# Antibody Fv edits at the surface of a bacterial HPr protein

Target, an HPr family phosphocarrier protein: MEHITESVLIQNKFGLHARAASVFVHTAARFSSEIKIGRNGDNDFVNGKSILGVLCMAVSPGNKIIIRAIGKDARVAMDALIELVNNKFGEEE

Starting antibody Fv: VH: EVQLVQSGAEVKKPGDSLKISCKGSGYNFTKSVIGWVRQKPGKGLEWMGIIFPKNSLKRYSPSSLGQVSISVDKSISTAYLQWSSLKASDTAMYYCARVTVGSKTKPGSDIIDYWGQGTLVTVSS VL: QSVLTQPPSVSAAPGQKVTISCSGSNSNIGGVAVSWYQQLPETAPKLLIYENSKRASGIPDRFSGSKSGTSATLGITGLQTGDEADYYCGTIDLDDAFLVFGTGTKVTVL

Predicted complex (target, then binder):
């Protein structure tokens, strides 16, 4: 079982709020791996498949998040989530 | 086997302080979110706030912000709801609730899968 | 105004069917899974339906849930006197970034 941890910069205008949080959770939920998400520099991790958990982190643009993926499809899940964040959650800005 | 056991009913006066409790058992307390739900007499269910026991990250509903304090003591698997100065309008049934993800295949499947038995708080002169 | 609107009450004779609507918006029911809770008289609520249509453990199949657009529906067939309760839909509102309940529906068995 793979354990993968990656850090990624939040670059979209509104950060990890509202619709971006929903898109993140929707993407994470497509994979069987456990997904955790936290603020960089903290050990405050929440369930990345929980809209409530992700919304409560309220991560602003310009901050990094840490994503952990644990499971059989962890690499594919991580790659999809990193791509999502780097594409600004499909937001124009 | 999962249980949320709340402290007993309270009769208070306006201006009194109060702290009520919710003890979780039968599961890993730090892996689930605990929330508080208010039900005023004859009214519906209303979210007050939530707390993540692992790190005490919390969020209040707009109507509860500045009115109550939510906290947790994870060493005894207990969540708290606390008022510094009760009002008559705080008379209600208060439930604690465990919030979890119901399925890993649908977005936003956060649910309340277990409820405490309720704590009736009566505030009157 | 409540974000999730339900009829205040519905009623039917034993054995009949009732449906309870829950009306929301694109920021909640339209994009987030819906759950339903049953509150029997003088008791705490319990989970009835989750993920729009899945029954919680121990819930008989005469309870059903569905979702279309920004509305959700709870159906109860074979109505029994033990079904007299208040029923609440629940979800998350993405714009409020918080949980929300419907206004509640009292089911009366005639």
């Amino acid at each position: 079982m793979e354990h993968i941890t990656e850090s990624v910069l939040i670059q979209n205008k509104f950060g990890l709020h509202a619709r971006a949080a929903s898109v993140f959770v929707h993407t994470a939920a497509r994979f069987s791996s456990e997904i955790k998400i936290g603020r960089n520099g903290d050990n405050d991790f929440v369930n990345g498949k929980s809209i409530l958990g992700v919304l409560c982190m309220a991560v602003s643009p310009g901050n990094k998040i840490i994503i952990r993926a644990i499971g059989k499809d962890a690499r594919v899940a991580m790659d999809a989530l990193i791509e999502l964040v780097n594409n600004k959650f499909g937001e124009e800005e | 086997e999962v249980q949320l056991v709340q402290s007993g009913a309270e009769v208070k006066k306006p201006g009194d302080s109060l702290k009520i409790s919710c003890k979780g058992s039968g599961y890993n307390f730090t892996k689930s979110v605990i929330g508080w739900v208010r039900q005023k007499p004859g009214k519906g269910l209303e979210w007050m706030g939530i707390i993540f026991p692992k790190n005490s990250l919390k969020r209040y509903s707009p109507s509860s912000l500045g009115q109550v304090s939510i906290s947790v003591d994870k060493s005894i698997s207990t969540a708290y709801l606390q008022w510094s100065s009760l009002k008559a309008s705080d008379t209600a049934m208060y439930y604690c609730a465990r919030v979890t993800v119901g399925s890993k295949t649908k977005p936003g499947s956060d649910i309340i899968d277990y409820w405490g038995q309720g704590t009736l708080v009566t505030v009157s002169s | 105004q409540s974000v999730l609107t339900q009829p205040p009450s519905v009623s039917a004779a034993p054995g009949q069917k009732v449906t309870i609507s829950c009306s929301g918006s694109n920021s909640n029911i339209g994009g987030v899974a819906v759950s339903w809770y049953q509150q029997l008289p003088e008791t705490a609520p319990k989970l009835l339906i989750y993920e729009n249509s899945k029954r919680a453990s121990g819930i008989p199949d005469r309870f059903s849930g569905s979702k279309s657009g920004t509305s959700a529906t709870l159906g109860i067939t074979g109505l029994q006197t033990g079904d007299e309760a208040d029923y609440y839909c629940g979800t998350i509102d993405l714009d409020d970034a918080f949980l929300v309940f419907g206004t509640g529906t009292k089911v009366t068995v005639l």

In the starting model, the Fv lay over the target's helical residues I51, L52, G53, L55 and C56, next to loop residue S50. It also reached D44 and V46 in a loop, and S22 and H26 on another helix. All structures and binding effects described here were computed rather than measured.

Binder residues carry the prefix H: (heavy chain) or L: (light chain), and target residues have none. Numbering is sequential along each chain. Each trial was built on and compared with the template, the best design up to that point.

## CDR-H2 and the C56 surface

Trial 1 combined H:I50L and H:R59K, which in this model left the binder no better or worse at binding. H:I50 had packed against L52 and C56, whereas leucine reached only L52. Lysine preserved the contact of H:R59 with C56, and H:D110 gained one with L52. Both substitutions conserved side-chain character, which may explain the tolerance. Neither was kept.

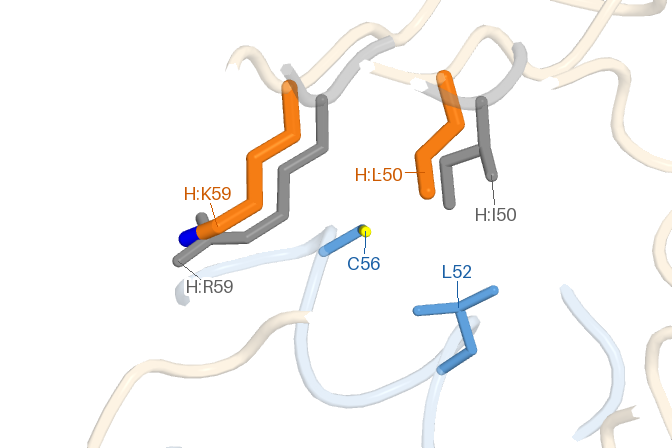
H:I50L and H:R59K beside L52 and C56, with old side chains in gray, new ones in orange and target residues in blue. In every panel, a dashed line is a polar contact in that particular model; a bond that most other predictions lack is treated as absent in the text.

## CDR-H3 and CDR-L3 around the target helices

Trial 2 introduced H:G108P in CDR-H3 and left predicted affinity about where it was. Glycine had only grazed V25 and I51. Proline packed against K49 and H:D110 met L52, but the pose shifted, so the new contacts came from a rearrangement with no evident net benefit. The template stood.

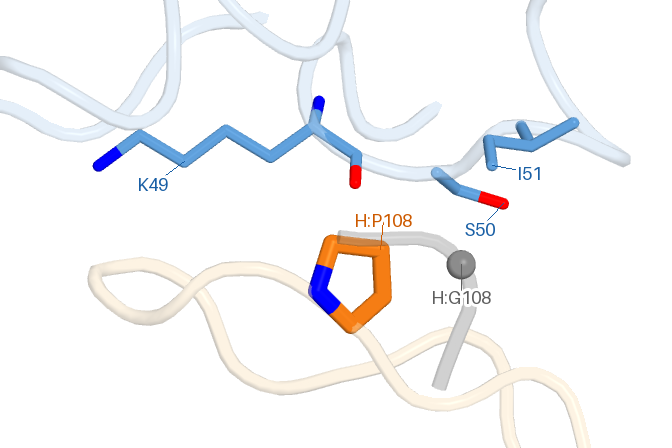
H:G108P near K49, S50 and I51, with the old binder laid onto the new pose.

Trial 3 paired H:R59S with L:L94N and was predicted to give a poorer binder than the template. H:R59 had rested on C56, and L:L94 of CDR-L3 on S22. The variant could not be placed reliably on the target. Smaller polar side chains may have given up useful packing, but neither edit could be blamed individually. Both were dropped.

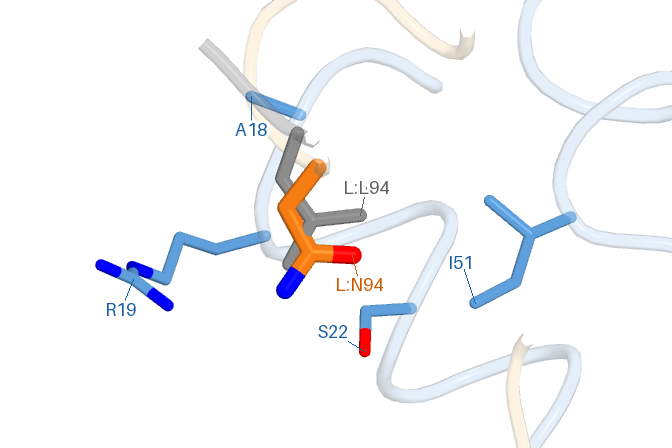
L:L94N near A18, R19, S22 and I51, with the variant laid onto the earlier design's pose.

Given H:K106G and L:A97G in trial 4, the model expected improved binding. H:K106 had scarcely reached A29, whereas glycine formed a backbone-to-backbone hydrogen bond with it. Elsewhere in CDR-H3, H:V101 packed on K49, the H:K104 backbone hydrogen-bonded to K49 and H:T105 met F31, although H:P107 left H26. At L:97, packing on L55 faded to a light touch on A18 and L55. Glycine's flexibility may have let CDR-H3 settle against the target, but the edits were not separated. Both entered the template.

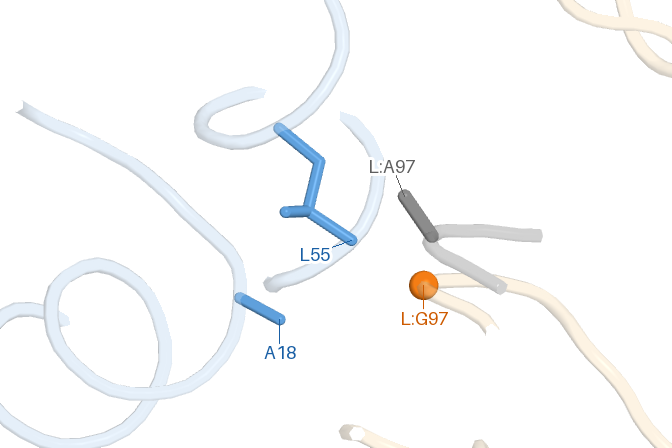
L:A97G beside A18 and L55.

With H:D110F and L:L94N in trial 5, predicted binding suffered severely. H:D110 had hydrogen-bonded to S50 and to the backbone of I51 and L52, while L:L94 had packed on A18 and S22. No dependable pose emerged. A carboxylate suits the exposed backbone amides at the start of a helix, and phenylalanine cannot replace those bonds. That loss was a plausible cause, though L:L94N may have contributed. The pair was discarded.

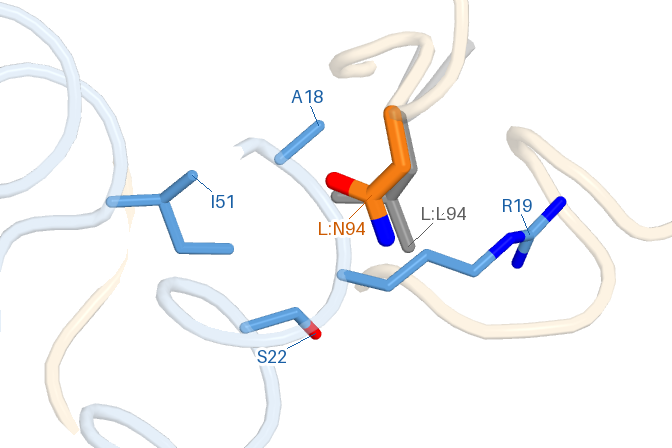
L:L94N near A18, R19, S22 and I51, with the variant superimposed on the earlier design's pose.

For trial 6, the H:G106F and L:I92A variant, the computed verdict was an impaired binder. Phenylalanine made no stable contact in place of glycine's bond to A29, and H:V101 lost K49 while H:T105 lost F31 and S32. L:I92 had packed on I51 and L52, but alanine merely brushed I51. Either a disturbed loop or reduced hydrophobic cover could account for the result. Neither edit was retained.

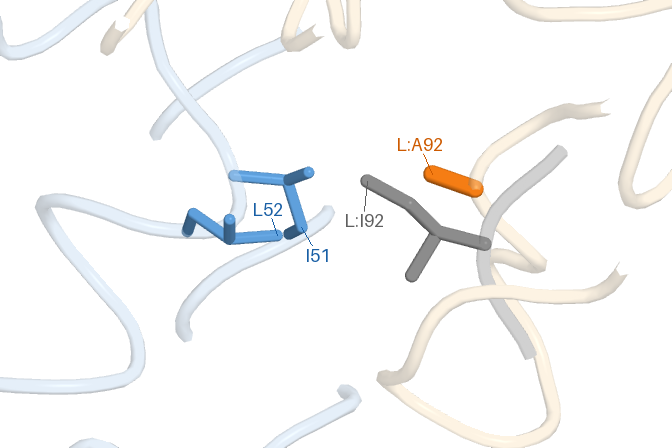
L:I92A beside I51 and L52.

In trial 7, L:G97V appeared in the model to make binding neither stronger nor weaker. Valine packed on A18 and I51, where glycine had hardly engaged the target, but the pose moved. Hydrogen bonds formed from H:N55 to C56 and from H:G106 to N47, while H:I50 lost L52 and H:V101 lost K49 and S50. Gains and losses seemingly cancelled, and glycine stayed.

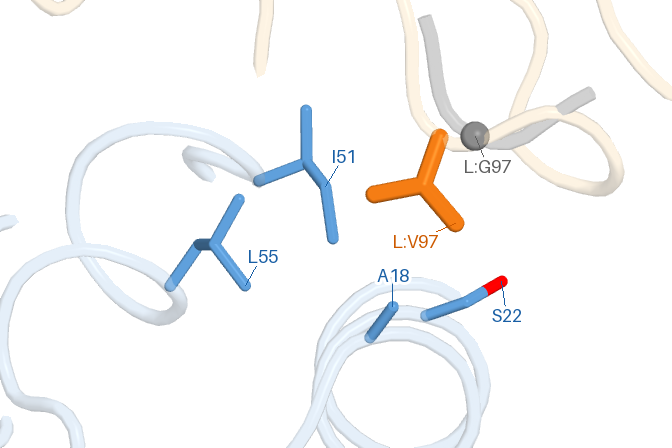
L:G97V near A18, S22, I51 and L55, with the old binder laid onto the new pose.

## Side chains facing L52

Trial 8 made the edit L:L99E in CDR-L3, which weakened predicted affinity. Glutamate still packed on L52, as leucine had, but CDR-H3 lost its packing on K49, F31 and S32. Holding a charge against a hydrophobic side chain probably cost solvation without supplying a partner. Leucine was retained.

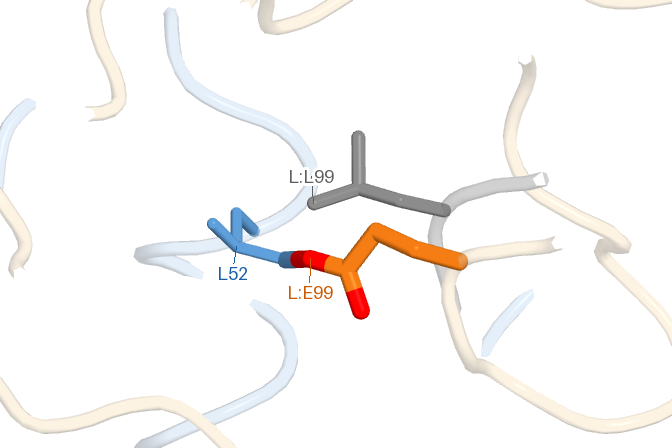
L:L99E beside L52.

Trial 9 introduced H:V33L in CDR-H1 and was predicted to give a better binder than the template. Valine had made no lasting contact, whereas the longer leucine reached L52 and G53. In CDR-H2, H:F52 exchanged C56 for F45, and H:L57 met R39. The extra reach likely filled space over G53, which has no side chain, while covering more of L52. The edit was carried forward.

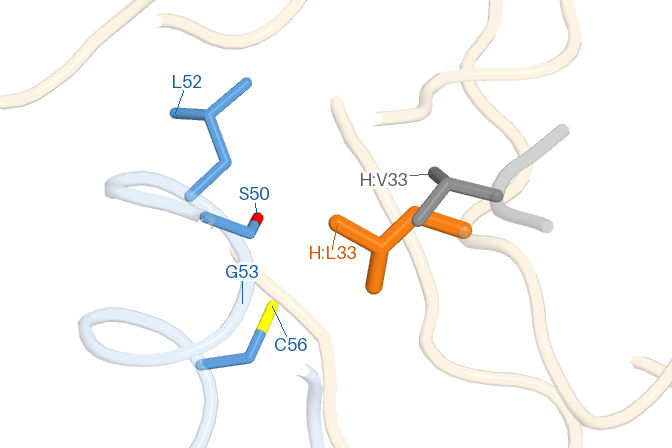
H:V33L near S50, L52, G53 and C56.

## The F45–S50 loop

Given H:F52N and H:V101T in trial 10, the model expected diminished binding. The H:F52 ring had packed on F45 and V46, but asparagine only skimmed V46. Threonine kept the contact of H:V101 with S50 and traded K49 packing for a hydrogen bond to N47. H:K54 bonded to the F45 backbone, while CDR-H3 lost A29, F31 and S32. The new polar contacts apparently did not repay these losses, and the template was unchanged.

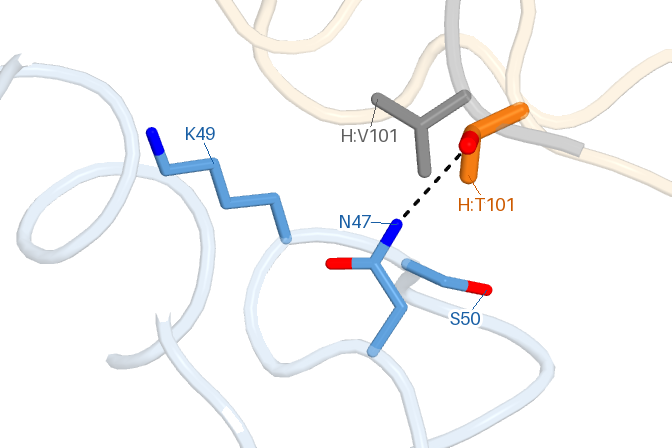
H:V101T beside N47, K49 and S50.

With H:V101T alone in trial 11, predicted binding also suffered. Threonine packed on S50 but not K49, and made no bond to N47. H:K104 gained E34, but H:F52 lost F45 and H:T105 lost F31 and S32. Threonine and valine are similar in shape, so the result suggested that this position favored a nonpolar group. Valine stayed.

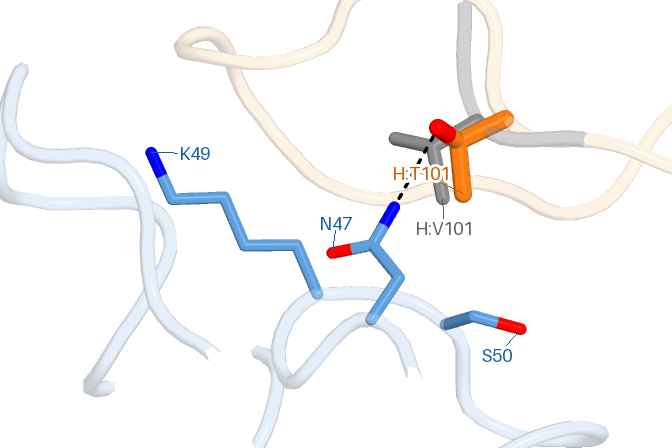
H:V101T on its own, near N47, K49 and S50.

## CDR-H3 along V25–A29

For trial 12, the H:G108I variant, the computed verdict was an improved binder. Glycine had lain loosely over V25, H26, A29 and I51. Isoleucine packed on V25, A29 and K49, and its backbone hydrogen-bonded to H26. H:T105 also gained A29, while H:V101 lost K49 and H:P107 lost its backbone bond to H26. The branched side chain probably filled a hydrophobic space between the helix and the aliphatic part of K49. This variant became the template.

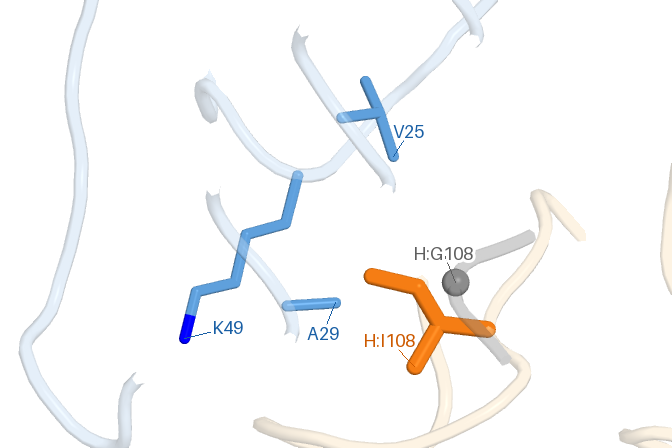
H:G108I beside V25, A29 and K49.

In trial 13, H:V101T with H:I108P appeared in the model to make binding much worse. Threonine slipped from packing on S50 to grazing N47 and S50. Proline kept V25 and A29 but lost K49 and the bond to H26. Contacts also disappeared between H:L33 and G53, H:L57 and R39, and H:T105 and A29. Altering both positions may have loosened CDR-H3 and its neighbors. Neither edit was adopted.

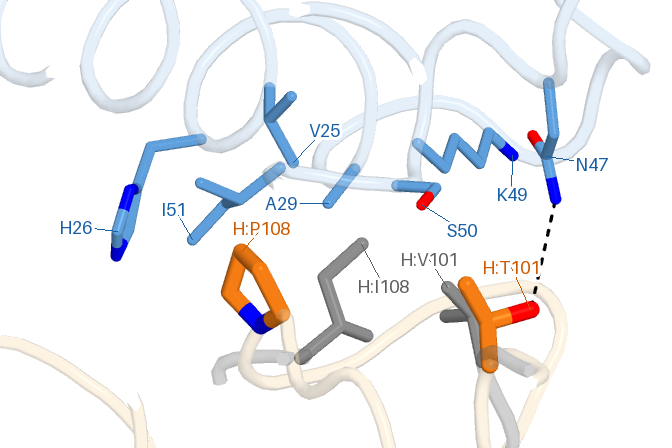
H:I108P and H:V101T near V25, H26, A29, N47, K49, S50 and I51.

Trial 14 combined H:I108P with L:G31A in CDR-L1 and lowered predicted affinity. Proline packed on V25, H26 and A29, again without the K49 contact or the H26 bond. L:G31 had barely reached S22 and H26, whereas the alanine backbone bonded to H26, and L:V32 gained I51. However, H:T105 lost A29 and F31, and H:G106 lost its bond to A29. Proline had been tolerated in place of glycine, so removing isoleucine may have mattered more than adding a rigid ring, although L:G31A was not tested separately. The template stood.

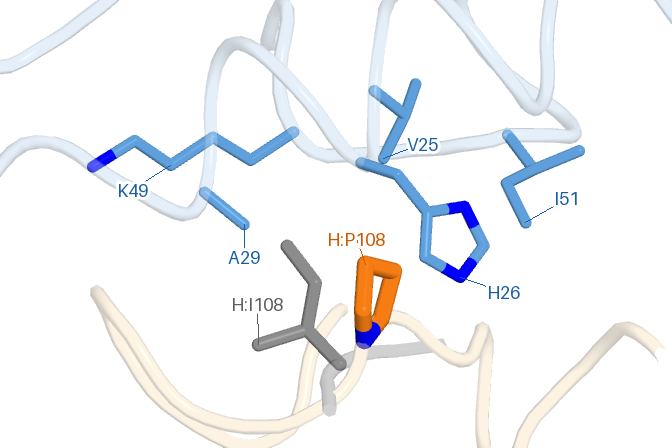
H:I108P near V25, H26, A29, K49 and I51.

## The V46 and N47 edge

Trial 15 applied H:F52N and H:V101T to the template now carrying H:I108, and was predicted to give a poorer binder. Asparagine again gave up the ring's packing on F45 and V46, while threonine kept S50 and bonded to N47. H:I108 exchanged K49 for H26 and I51, H:L33 lost G53, and L:L99 lost L52. The added hydrogen bond again seemed insufficient compensation, and the pair was dropped.

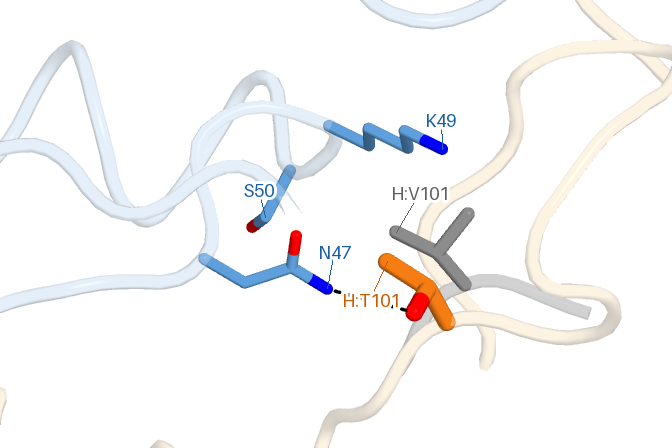
H:V101T near N47, K49 and S50.

## The interface as a whole

The best design came from trial 12 and carried H:V33L, H:K106G, H:G108I and L:A97G. It was predicted to bind far better than the starting Fv, with a confidently modelled interface.

Its sequence: VH: EVQLVQSGAEVKKPGDSLKISCKGSGYNFTKSLIGWVRQKPGKGLEWMGIIFPKNSLKRYSPSSLGQVSISVDKSISTAYLQWSSLKASDTAMYYCARVTVGSKTGPISDIIDYWGQGTLVTVSS VL: QSVLTQPPSVSAAPGQKVTISCSGSNSNIGGVAVSWYQQLPETAPKLLIYENSKRASGIPDRFSGSKSGTSATLGITGLQTGDEADYYCGTIDLDDGFLVFGTGTKVTVL

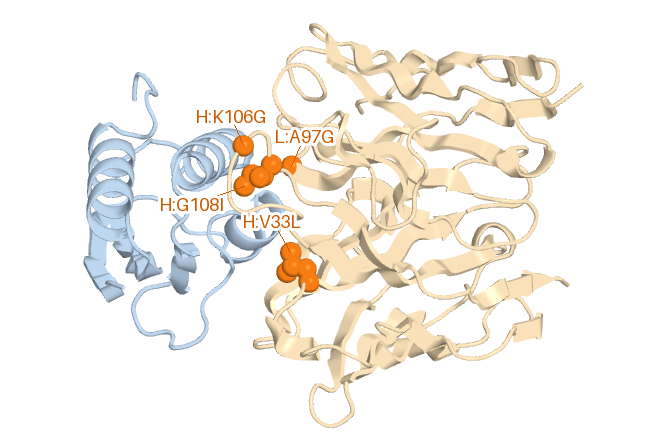
The whole final complex, with the target in pale blue, the binder in pale orange and side chains that differ from the start as orange spheres.

The predictions favored hydrophobic cover for I51, L52 and G53, supplied by H:L33, H:I50, L:I92 and L:L99, with H:D110 hydrogen-bonding to S50 and the adjacent backbone. They also favored isoleucine at H:108 against V25, A29 and K49, and valine at H:101 beside S50. Support for aspartate at H:110, glycine at H:106 near A29, an aromatic ring at H:52 on F45 and V46, L:I92, and L:L94 near S22 came only from paired edits. L:97 accepted either glycine or valine. At the rim, L:D95 formed a salt bridge with R19 and H:K31 lay near the like-charged K36, but neither position was varied.

The predictions argued against a negative charge at L:99 facing L52, a hydroxyl at H:101 even when it could reach N47, and combinations that removed established packing or the H:D110 hydrogen bonds.